# Engineering an antibody Fv against a SET domain-containing protein

The starting design was an antibody Fv modelled against a SET domain-containing protein. All structures and binding effects here were computed and would need confirming by experiment.

Target sequence: MKYKPLPFYLTIKQSEVHGLGLFSLTEIPKDTTIGMTHIEIENDLIRTPLGGFINHADKSNCVKKKHNNKWFLKTNEDIKANQELTLTYDLYKP

Starting design: VH: EVQLVESGGGLVQPGGSLRLSCAASGFKQDFDFTHWVRQAPGKGLEWVAVVNAHYGDTNYADSVKGRFTISADTSKNTAYLQMNSLRAEDTAVYYCSRNDPSHFFGLHYWGQGTLVTVSS VL: DIQMTQSPSSLSASVGDRVTITCRASQDIVYVSAWYQQKPGKAPKLLIYSNDRLQSGVPSRFSGSRSGTDFTLTISSLQPEDFATYYCQQIYFAEMITTFGQGTKVEIK

Computed backbone of the complex, before any changes:
Amino acid sequence: MKYKPLPFYLTIKQSEVHGLGLFSLTEIPKDTTIGMTHIEIENDLIRTPLGGFINHADKSNCVKKKHNNKWFLKTNEDIKANQELTLTYDLYKP
Amino acid sequence: EVQLVESGGGLVQPGGSLRLSCAASGFKQDFDFTHWVRQAPGKGLEWVAVVNAHYGDTNYADSVKGRFTISADTSKNTAYLQMNSLRAEDTAVYYCSRNDPSHFFGLHYWGQGTLVTVSS
Amino acid sequence: DIQMTQSPSSLSASVGDRVTITCRASQDIVYVSAWYQQKPGKAPKLLIYSNDRLQSGVPSRFSGSRSGTDFTLTISSLQPEDFATYYCQQIYFAEMITTFGQGTKVEIK
Repeated sequence: MKYKPLPFYLTIKQSEVHGLGLFSLTEIPKDTTIGMTHIEIENDLIRTPLGGFINHADKSNCVKKKHNNKWFLKTNEDIKANQELTLTYDLYKP
Repeated sequence: EVQLVESGGGLVQPGGSLRLSCAASGFKQDFDFTHWVRQAPGKGLEWVAVVNAHYGDTNYADSVKGRFTISADTSKNTAYLQMNSLRAEDTAVYYCSRNDPSHFFGLHYWGQGTLVTVSS
Repeated sequence: DIQMTQSPSSLSASVGDRVTITCRASQDIVYVSAWYQQKPGKAPKLLIYSNDRLQSGVPSRFSGSRSGTDFTLTISSLQPEDFATYYCQQIYFAEMITTFGQGTKVEIK
């Protein structure tokens, strides 16, 4: 499997919030797993590009969920096409 | 009127090659994705391949990887499926389909299908 | 490896019956689903996209829902024109990959 930094339905654009941000090219239903933000290998937590581009918001439209040794980004509400995806960081500890 | 029309199907021997076309008309915007979906006689639907017209990204079902190549020509509003090293199990009606703009999670438009028969 | 099971493979029902067809993904990873109707000799027709959104021109007796890895198509009151084969489609969001279920043939009782 070829590694791709972002899923095909996401892009990076200038954020209205801060710097560059992660945007959806398509409508995404609530409760959809977007992709992996982190993977734990032995005792190391490795961040993916997806995990690095998503901006913080106090009322985010995404949450993170752990599955085995991996952390995934998941929508917490319906996402419109061209909407920025955001996550609430609690000191950025998965 | 929005239409997708497949062409290029026919009878071919095992190991042969065939190129399918999917011509689109009546769309106001360039398409985002074109998919090929096939259906063997008396069987269910099987997804084959997808192409993103804007970025050229492609993906394939495992059953056709290395043998089939999907492409798009946005200037002609047409997608293609080049099928090489054909096998009997590739015999099917081949449909092209498209999503509606900004709605990647559904195949909103379908052509009539074109029959590919791989037989000695 | 991700597998998907559509059930039942066939069912018999009468006009007016409530019909439920389920598509279940083999893993916890959440997918986006769509549902199609196909009649013999015709191309598939989209009924439901993005899990629960009704396609334009499709009667409101059709509905879709998702609960975890279970995706459901419901026909609230079966009509004569609804006897057909139905397919779920699951889209693996991370890799631009999609899979169709095996199909469910809805037959007149």

H: and L: mark the antibody's heavy and light chains, and unprefixed residues belong to the target. Numbering runs sequentially along each chain.

The Fv sat mainly on target loops. CDR-H3 hydrogen-bonded to Thr26 and Glu27, while H:Phe104 covered Phe8, Tyr9 and Leu25. From the light chain, L:Phe93 lay against Tyr9, Ile28, Thr32 and Ile34. Salt bridges joined H:Asp57 to Lys4, and L:Arg53 to Glu27 and Asp78. Each round mutated the incumbent, the best design up to that point.

## Round 1

L:N51Y replaced a CDR-L2 asparagine that only brushed Pro29. The binder bearing it was predicted to underperform the incumbent by a wide margin. No reliable pose emerged, so the cause was uncertain, though an aromatic ring may have been too bulky beside this loop.

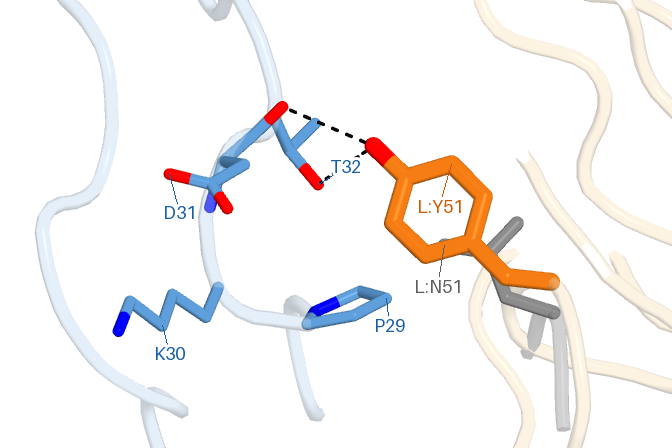
L:N51Y near Pro29, Lys30, Asp31 and Thr32, with the old side chain gray, the new one orange and target residues blue. The close-ups each come from a single predicted structure, whose polar contacts are dashed; the description keeps to bonds found in a majority of the models.

## Round 2

H:S102G and H:H103N altered CDR-H3. H:Ser102 had made backbone hydrogen bonds with Thr26 and Glu27, and H:His103 had rested against Glu27 and hydrogen-bonded to it. Per the model, the pair probably left recognition of the target intact, and the incumbent stayed.

H:Gly102 kept the backbone bonds, which need no side chain, whereas H:Asn103 only grazed Thr26 and Glu27. The histidine's hydrogen bond therefore seemed dispensable.

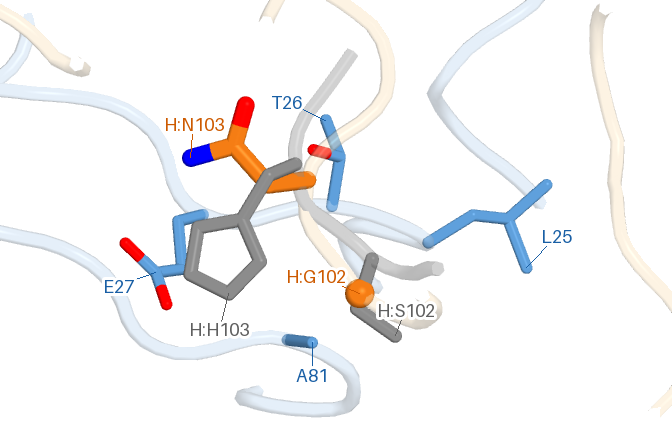
H:S102G and H:H103N beside Leu25, Thr26, Glu27 and Ala81.

## Round 3

H:F105R replaced a CDR-H3 ring lying against Thr26, and L:R53L removed the CDR-L2 arginine paired with Glu27 and Asp78. With these mutations, the modelled complex seemed far more loosely bound. It had no dependable pose. Putting charge at a packing position or removing it beside acidic residues could each have been responsible.

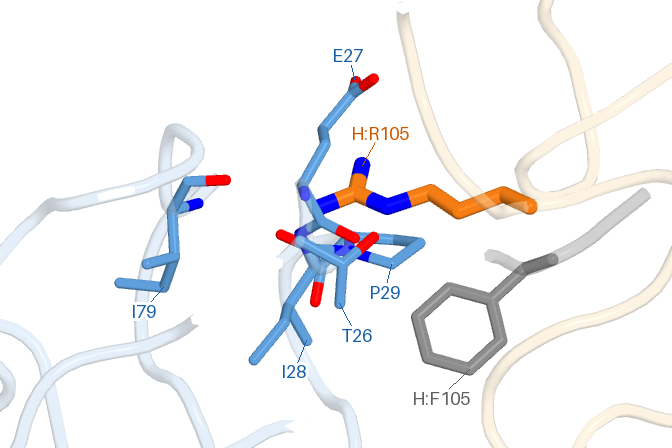
H:F105R, laid onto the earlier pose, near Thr26, Glu27, Ile28 and Pro29.

## Round 4

H:F31D in CDR-H1 and L:Y92G in CDR-L3 removed two aromatic side chains, neither in steady contact with the target. On assessment, the binder was predicted to outperform the incumbent, and both mutations were carried forward.

H:Asp31 just reached Leu25, and L:Gly92 made no lasting contact. Elsewhere, L:Val30 gained a backbone hydrogen bond with Thr33, H:Phe105 reached Pro29 and H:Asp57 met Phe8, although contacts from H:Phe104 to Phe8 and from the light chain to Thr32 were lost. Shedding bulk may have let the loops settle differently, but neither mutation could be credited alone.

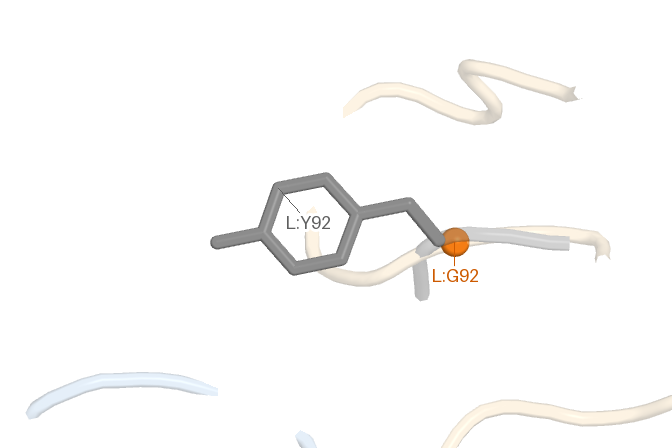
L:Y92G, with no target residue close enough to be drawn.

## Round 5

H:S102T added a methyl group where the backbone bonded to Thr26 and Glu27, and L:R53Y replaced the arginine bridging to Glu27. With both in place, the target was predicted to be engaged far worse than by the incumbent.

The model could not place the binder with confidence. Since glycine had been tolerated at H:102, branching might have crowded that site, but the lost charge at L:53 was equally plausible.

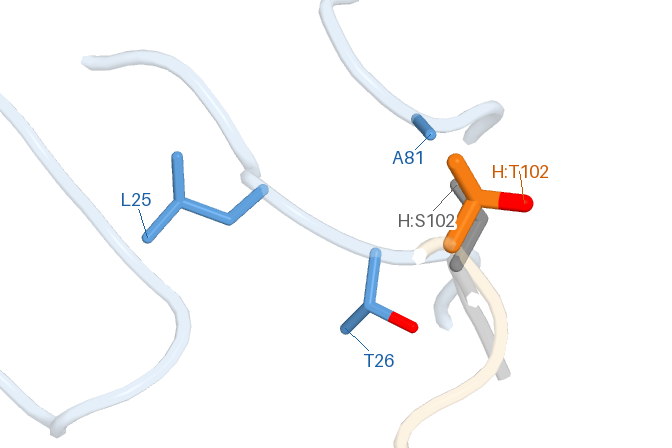
H:S102T beside Leu25, Thr26 and Ala81.

## Round 6

L:M96P replaced a CDR-L3 methionine that touched Phe8 and Tyr9. This mutation strengthened the predicted interaction with the target, and the variant became the incumbent.

The proline itself made no steady contact, and L:Ala94 and L:Glu95 also let go of Phe8. However, H:Val50 and H:Asn59 now met Phe8, and H:Phe33 reached Tyr9. Proline restricts backbone geometry, so it probably reshaped CDR-L3 and let the heavy chain close around these rings.

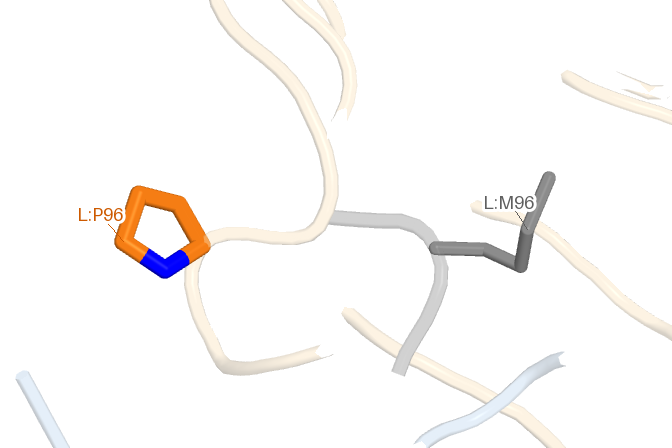
L:M96P, with the old binder laid onto the new pose and no target residue near enough to draw.

## Round 7

L:G92S and L:F93M changed neighbours in CDR-L3. The glycine had skimmed Tyr9, while the phenylalanine had contacted Pro7, Tyr9, Leu10, Ile28 and Ile34. The binder bearing both was predicted to perform like the incumbent, which was retained.

The pose shifted. L:Ser92 grazed Phe8, and L:Met93 lay against Tyr9 and Thr32, with a backbone hydrogen bond to Tyr9. Some heavy-chain contacts with Phe8 and Tyr9 disappeared, while L:Arg53 regained Asp78. Methionine, also large and hydrophobic, appeared to be a workable substitute in this pairing.

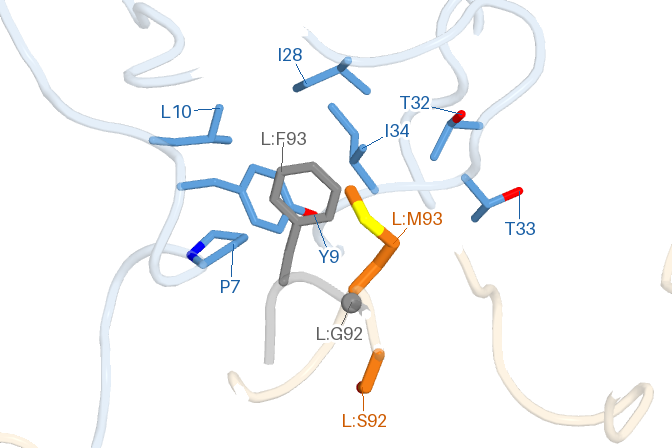
L:F93M and L:G92S near Pro7, Tyr9, Leu10, Ile28 and Ile34.

## Round 8

H:F105L shrank a side chain that now spanned Tyr9 and Thr26 through Pro29, and L:R53N removed the bridge to Glu27. Per the model, the pair probably impaired recognition severely.

No trustworthy pose was found. Leucine might have covered too little surface, but the simultaneous loss of charge at L:53 left the cause unresolved.

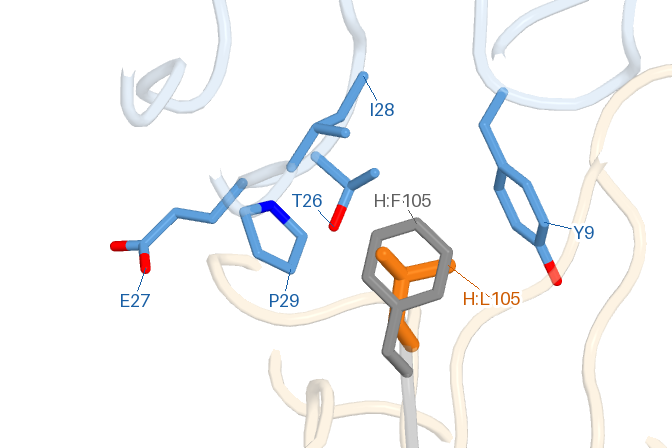
H:F105L beside Tyr9, Thr26, Glu27, Ile28 and Pro29.

## Round 9

L:V30L and L:V32F enlarged two CDR-L1 valines. The first had hydrogen-bonded to Thr33 through its backbone, and the second had touched Pro29 and Thr32. With these mutations, the computed complex seemed more loosely bound.

L:Leu30 touched Thr33 without the hydrogen bonds, and L:Phe32 met Tyr9 and Thr32. The pose moved, separating H:Val50 and H:Asp57 from Phe8. The added hydrophobic bulk may have pushed CDR-L1 out of register with Thr33.

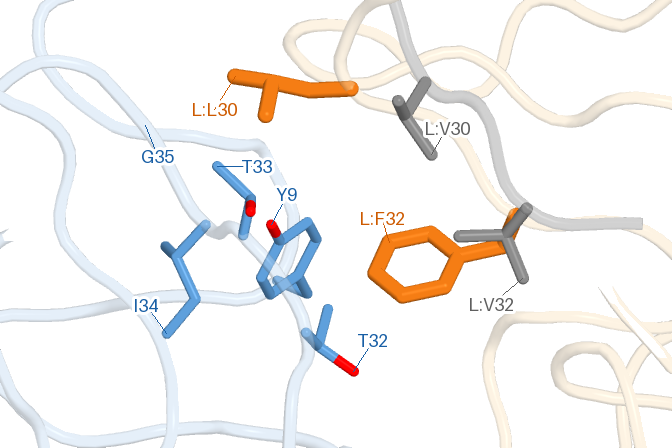
L:V30L and L:V32F near Tyr9, Thr32, Thr33 and Ile34, with the old binder laid onto the new pose.

## Round 10

H:D57L replaced a CDR-H2 aspartate lying against Phe8, and L:I91S replaced a CDR-L3 isoleucine lying against Tyr9. When assessed, the binder was predicted to underperform the incumbent.

H:Leu57 still touched Phe8, but L:Ser91 had no steady contact. In the shifted pose, H:Val50 and H:Asn59 left Phe8, and H:Phe33 left Tyr9. Lost hydrophobic support for Tyr9 was one possible explanation, although neither mutation was tested alone.

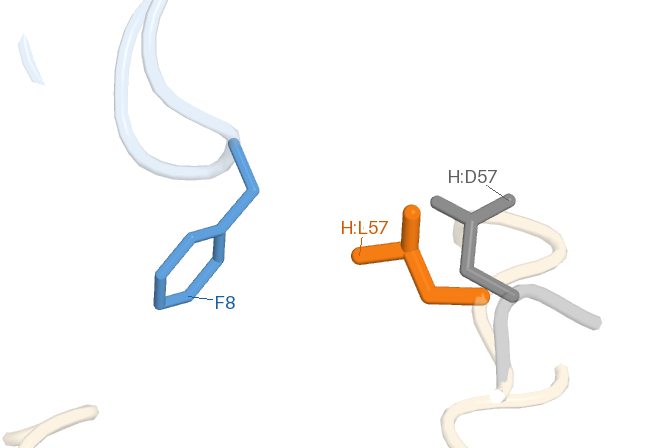
H:D57L beside Phe8, with the old binder laid onto the new pose.

## Round 11

L:V30E placed an acid where the backbone bonded to Thr33, and L:R53K shortened the basic side chain paired with Glu27. With both in place, the target was predicted to be engaged better than by the incumbent, and both were carried forward.

L:Glu30 kept the backbone bonds, added a side-chain hydrogen bond to Thr33, and formed salt bridges with Lys65 and Lys74 on the target's strands. L:Lys53 only brushed Glu27. The contacts pointed to the glutamate as the likelier source of the gain, though it was not isolated. They also suggested that positive charge at L:53 could suffice without a firm salt bridge.

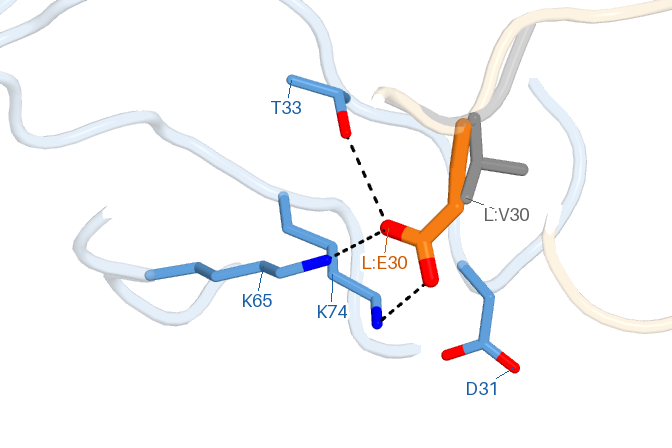
L:V30E among Asp31, Thr33, Lys65 and Lys74.

## Round 12

H:Y55R replaced a CDR-H2 tyrosine resting on Leu25. H:F105Y added a hydroxyl to the ring contacting Tyr9, Thr26, Ile28 and Pro29. Together they greatly weakened the predicted interaction.

The pose was too uncertain to interpret. Both mutations brought polar groups to largely nonpolar contacts, where shedding bound water may have been costly.

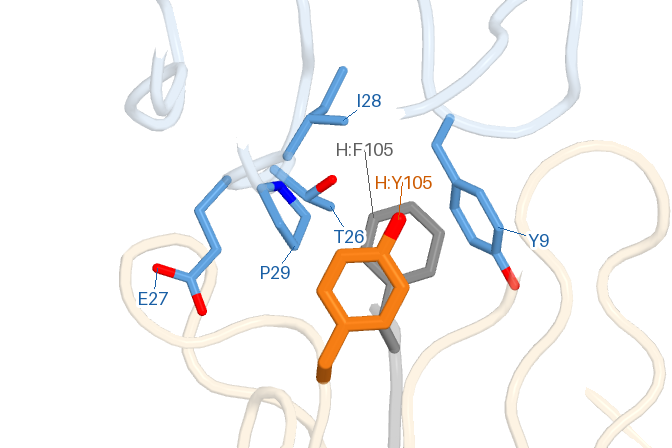
H:F105Y near Tyr9, Thr26, Glu27, Ile28 and Pro29.

## Round 13

H:F105M replaced that same ring, and L:F93S removed the one now contacting Pro7, Thr33, Ile34, Gly35 and Phe72. The binder bearing both was predicted to fall far short of the incumbent.

H:Met105 retained only Tyr9, and L:Ser93 made merely glancing contacts. CDR-H2 also lost contacts with Phe8 and Leu25. Neither replacement appeared to fill the space left by its phenylalanine.

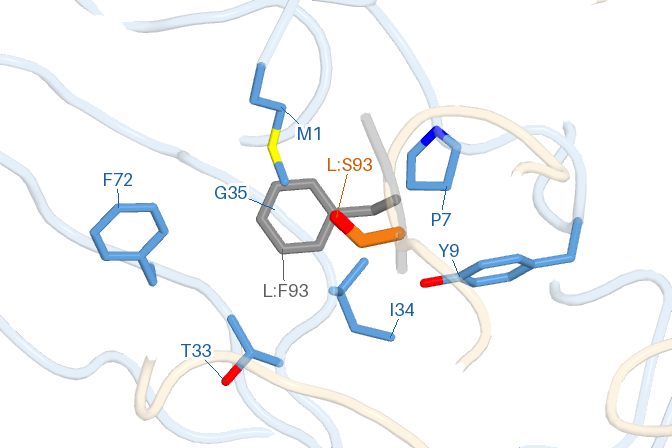
L:F93S near Pro7, Tyr9, Thr33, Ile34, Gly35 and Phe72.

## Round 14

L:F93S was next made alone, again removing the ring between Pro7, Ile34 and Phe72. Per the model, it probably impaired recognition, though less severely than the preceding pair.

The serine hydrogen-bonded with Tyr9 and Thr33, but the pose shifted and the same CDR-H2 contacts were lost. Polar bonds apparently could not replace hydrophobic filling here. The milder loss also implied that H:F105M had carried a cost of its own.

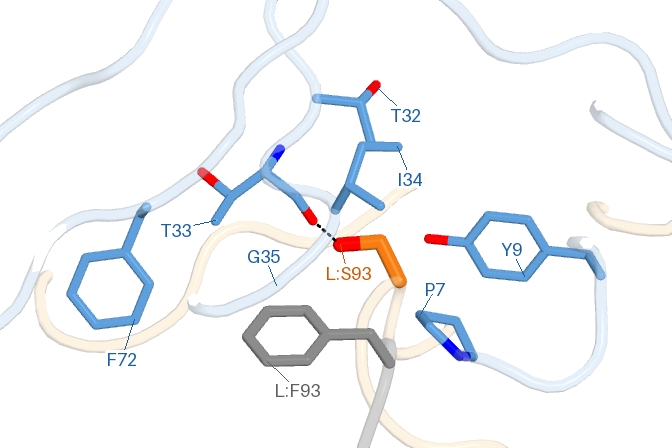
L:F93S alone, beside Pro7, Tyr9, Thr33, Ile34 and Phe72.

## Round 15

H:S102G revisited the serine whose backbone bonded to Thr26 and Glu27, while L:A94E replaced a CDR-L3 alanine that skimmed Met1. With this pair, the modelled complex seemed far more loosely bound.

H:Gly102 kept its bonds and L:Glu94 grazed Phe8, but the pose moved and CDR-H2 lost contacts with Phe8 and Leu25. The earlier tolerance of glycine cast suspicion on the glutamate, although the background had since changed and the local contacts did not explain so large a loss.

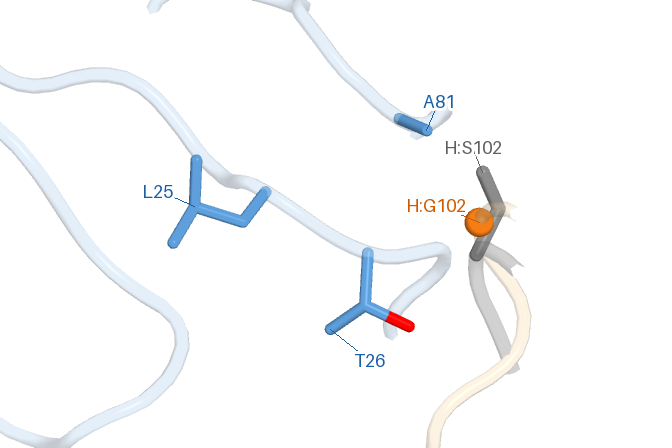
H:S102G near Leu25, Thr26 and Ala81.

## What the target wanted

The best design overall came from round 11 and carried H:F31D, L:V30E, L:R53K, L:Y92G and L:M96P. It was predicted to bind far better than the start, with a confidently modelled interface.

Final design: VH: EVQLVESGGGLVQPGGSLRLSCAASGFKQDDDFTHWVRQAPGKGLEWVAVVNAHYGDTNYADSVKGRFTISADTSKNTAYLQMNSLRAEDTAVYYCSRNDPSHFFGLHYWGQGTLVTVSS VL: DIQMTQSPSSLSASVGDRVTITCRASQDIEYVSAWYQQKPGKAPKLLIYSNDKLQSGVPSRFSGSRSGTDFTLTISSLQPEDFATYYCQQIGFAEPITTFGQGTKVEIK

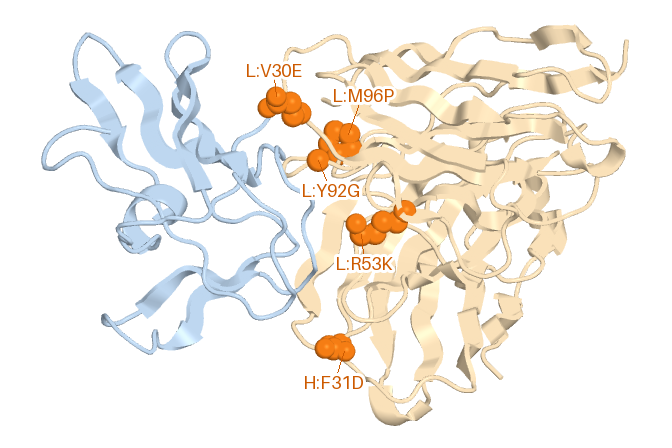
The final complex, with the target pale blue, the binder pale orange and side chains differing from the start as orange spheres.

The predictions favored enclosing Phe8 with H:Phe33, H:Phe104, L:Ile97 and CDR-H2, apparently helped by proline at L:96. They favored phenylalanine at H:105, across Tyr9, Ile28 and Pro29, and a large hydrophobic residue at L:93, near Pro7, Ile34 and Phe72. Backbone hydrogen bonds tied H:102 and H:104 to the Thr26–Glu27 segment, and L:30 to Thr33. Charge was best matched to its surroundings, with an acid at L:30 facing Lys65 and Lys74, and probably a base at L:53 near Glu27.

As single mutations, tyrosine at L:51 and serine at L:93 were disfavored. Evidence from paired mutations also argued against replacing H:Phe105, neutralizing L:53, adding hydrophobic bulk at L:30 and L:32, or placing glutamate at L:94.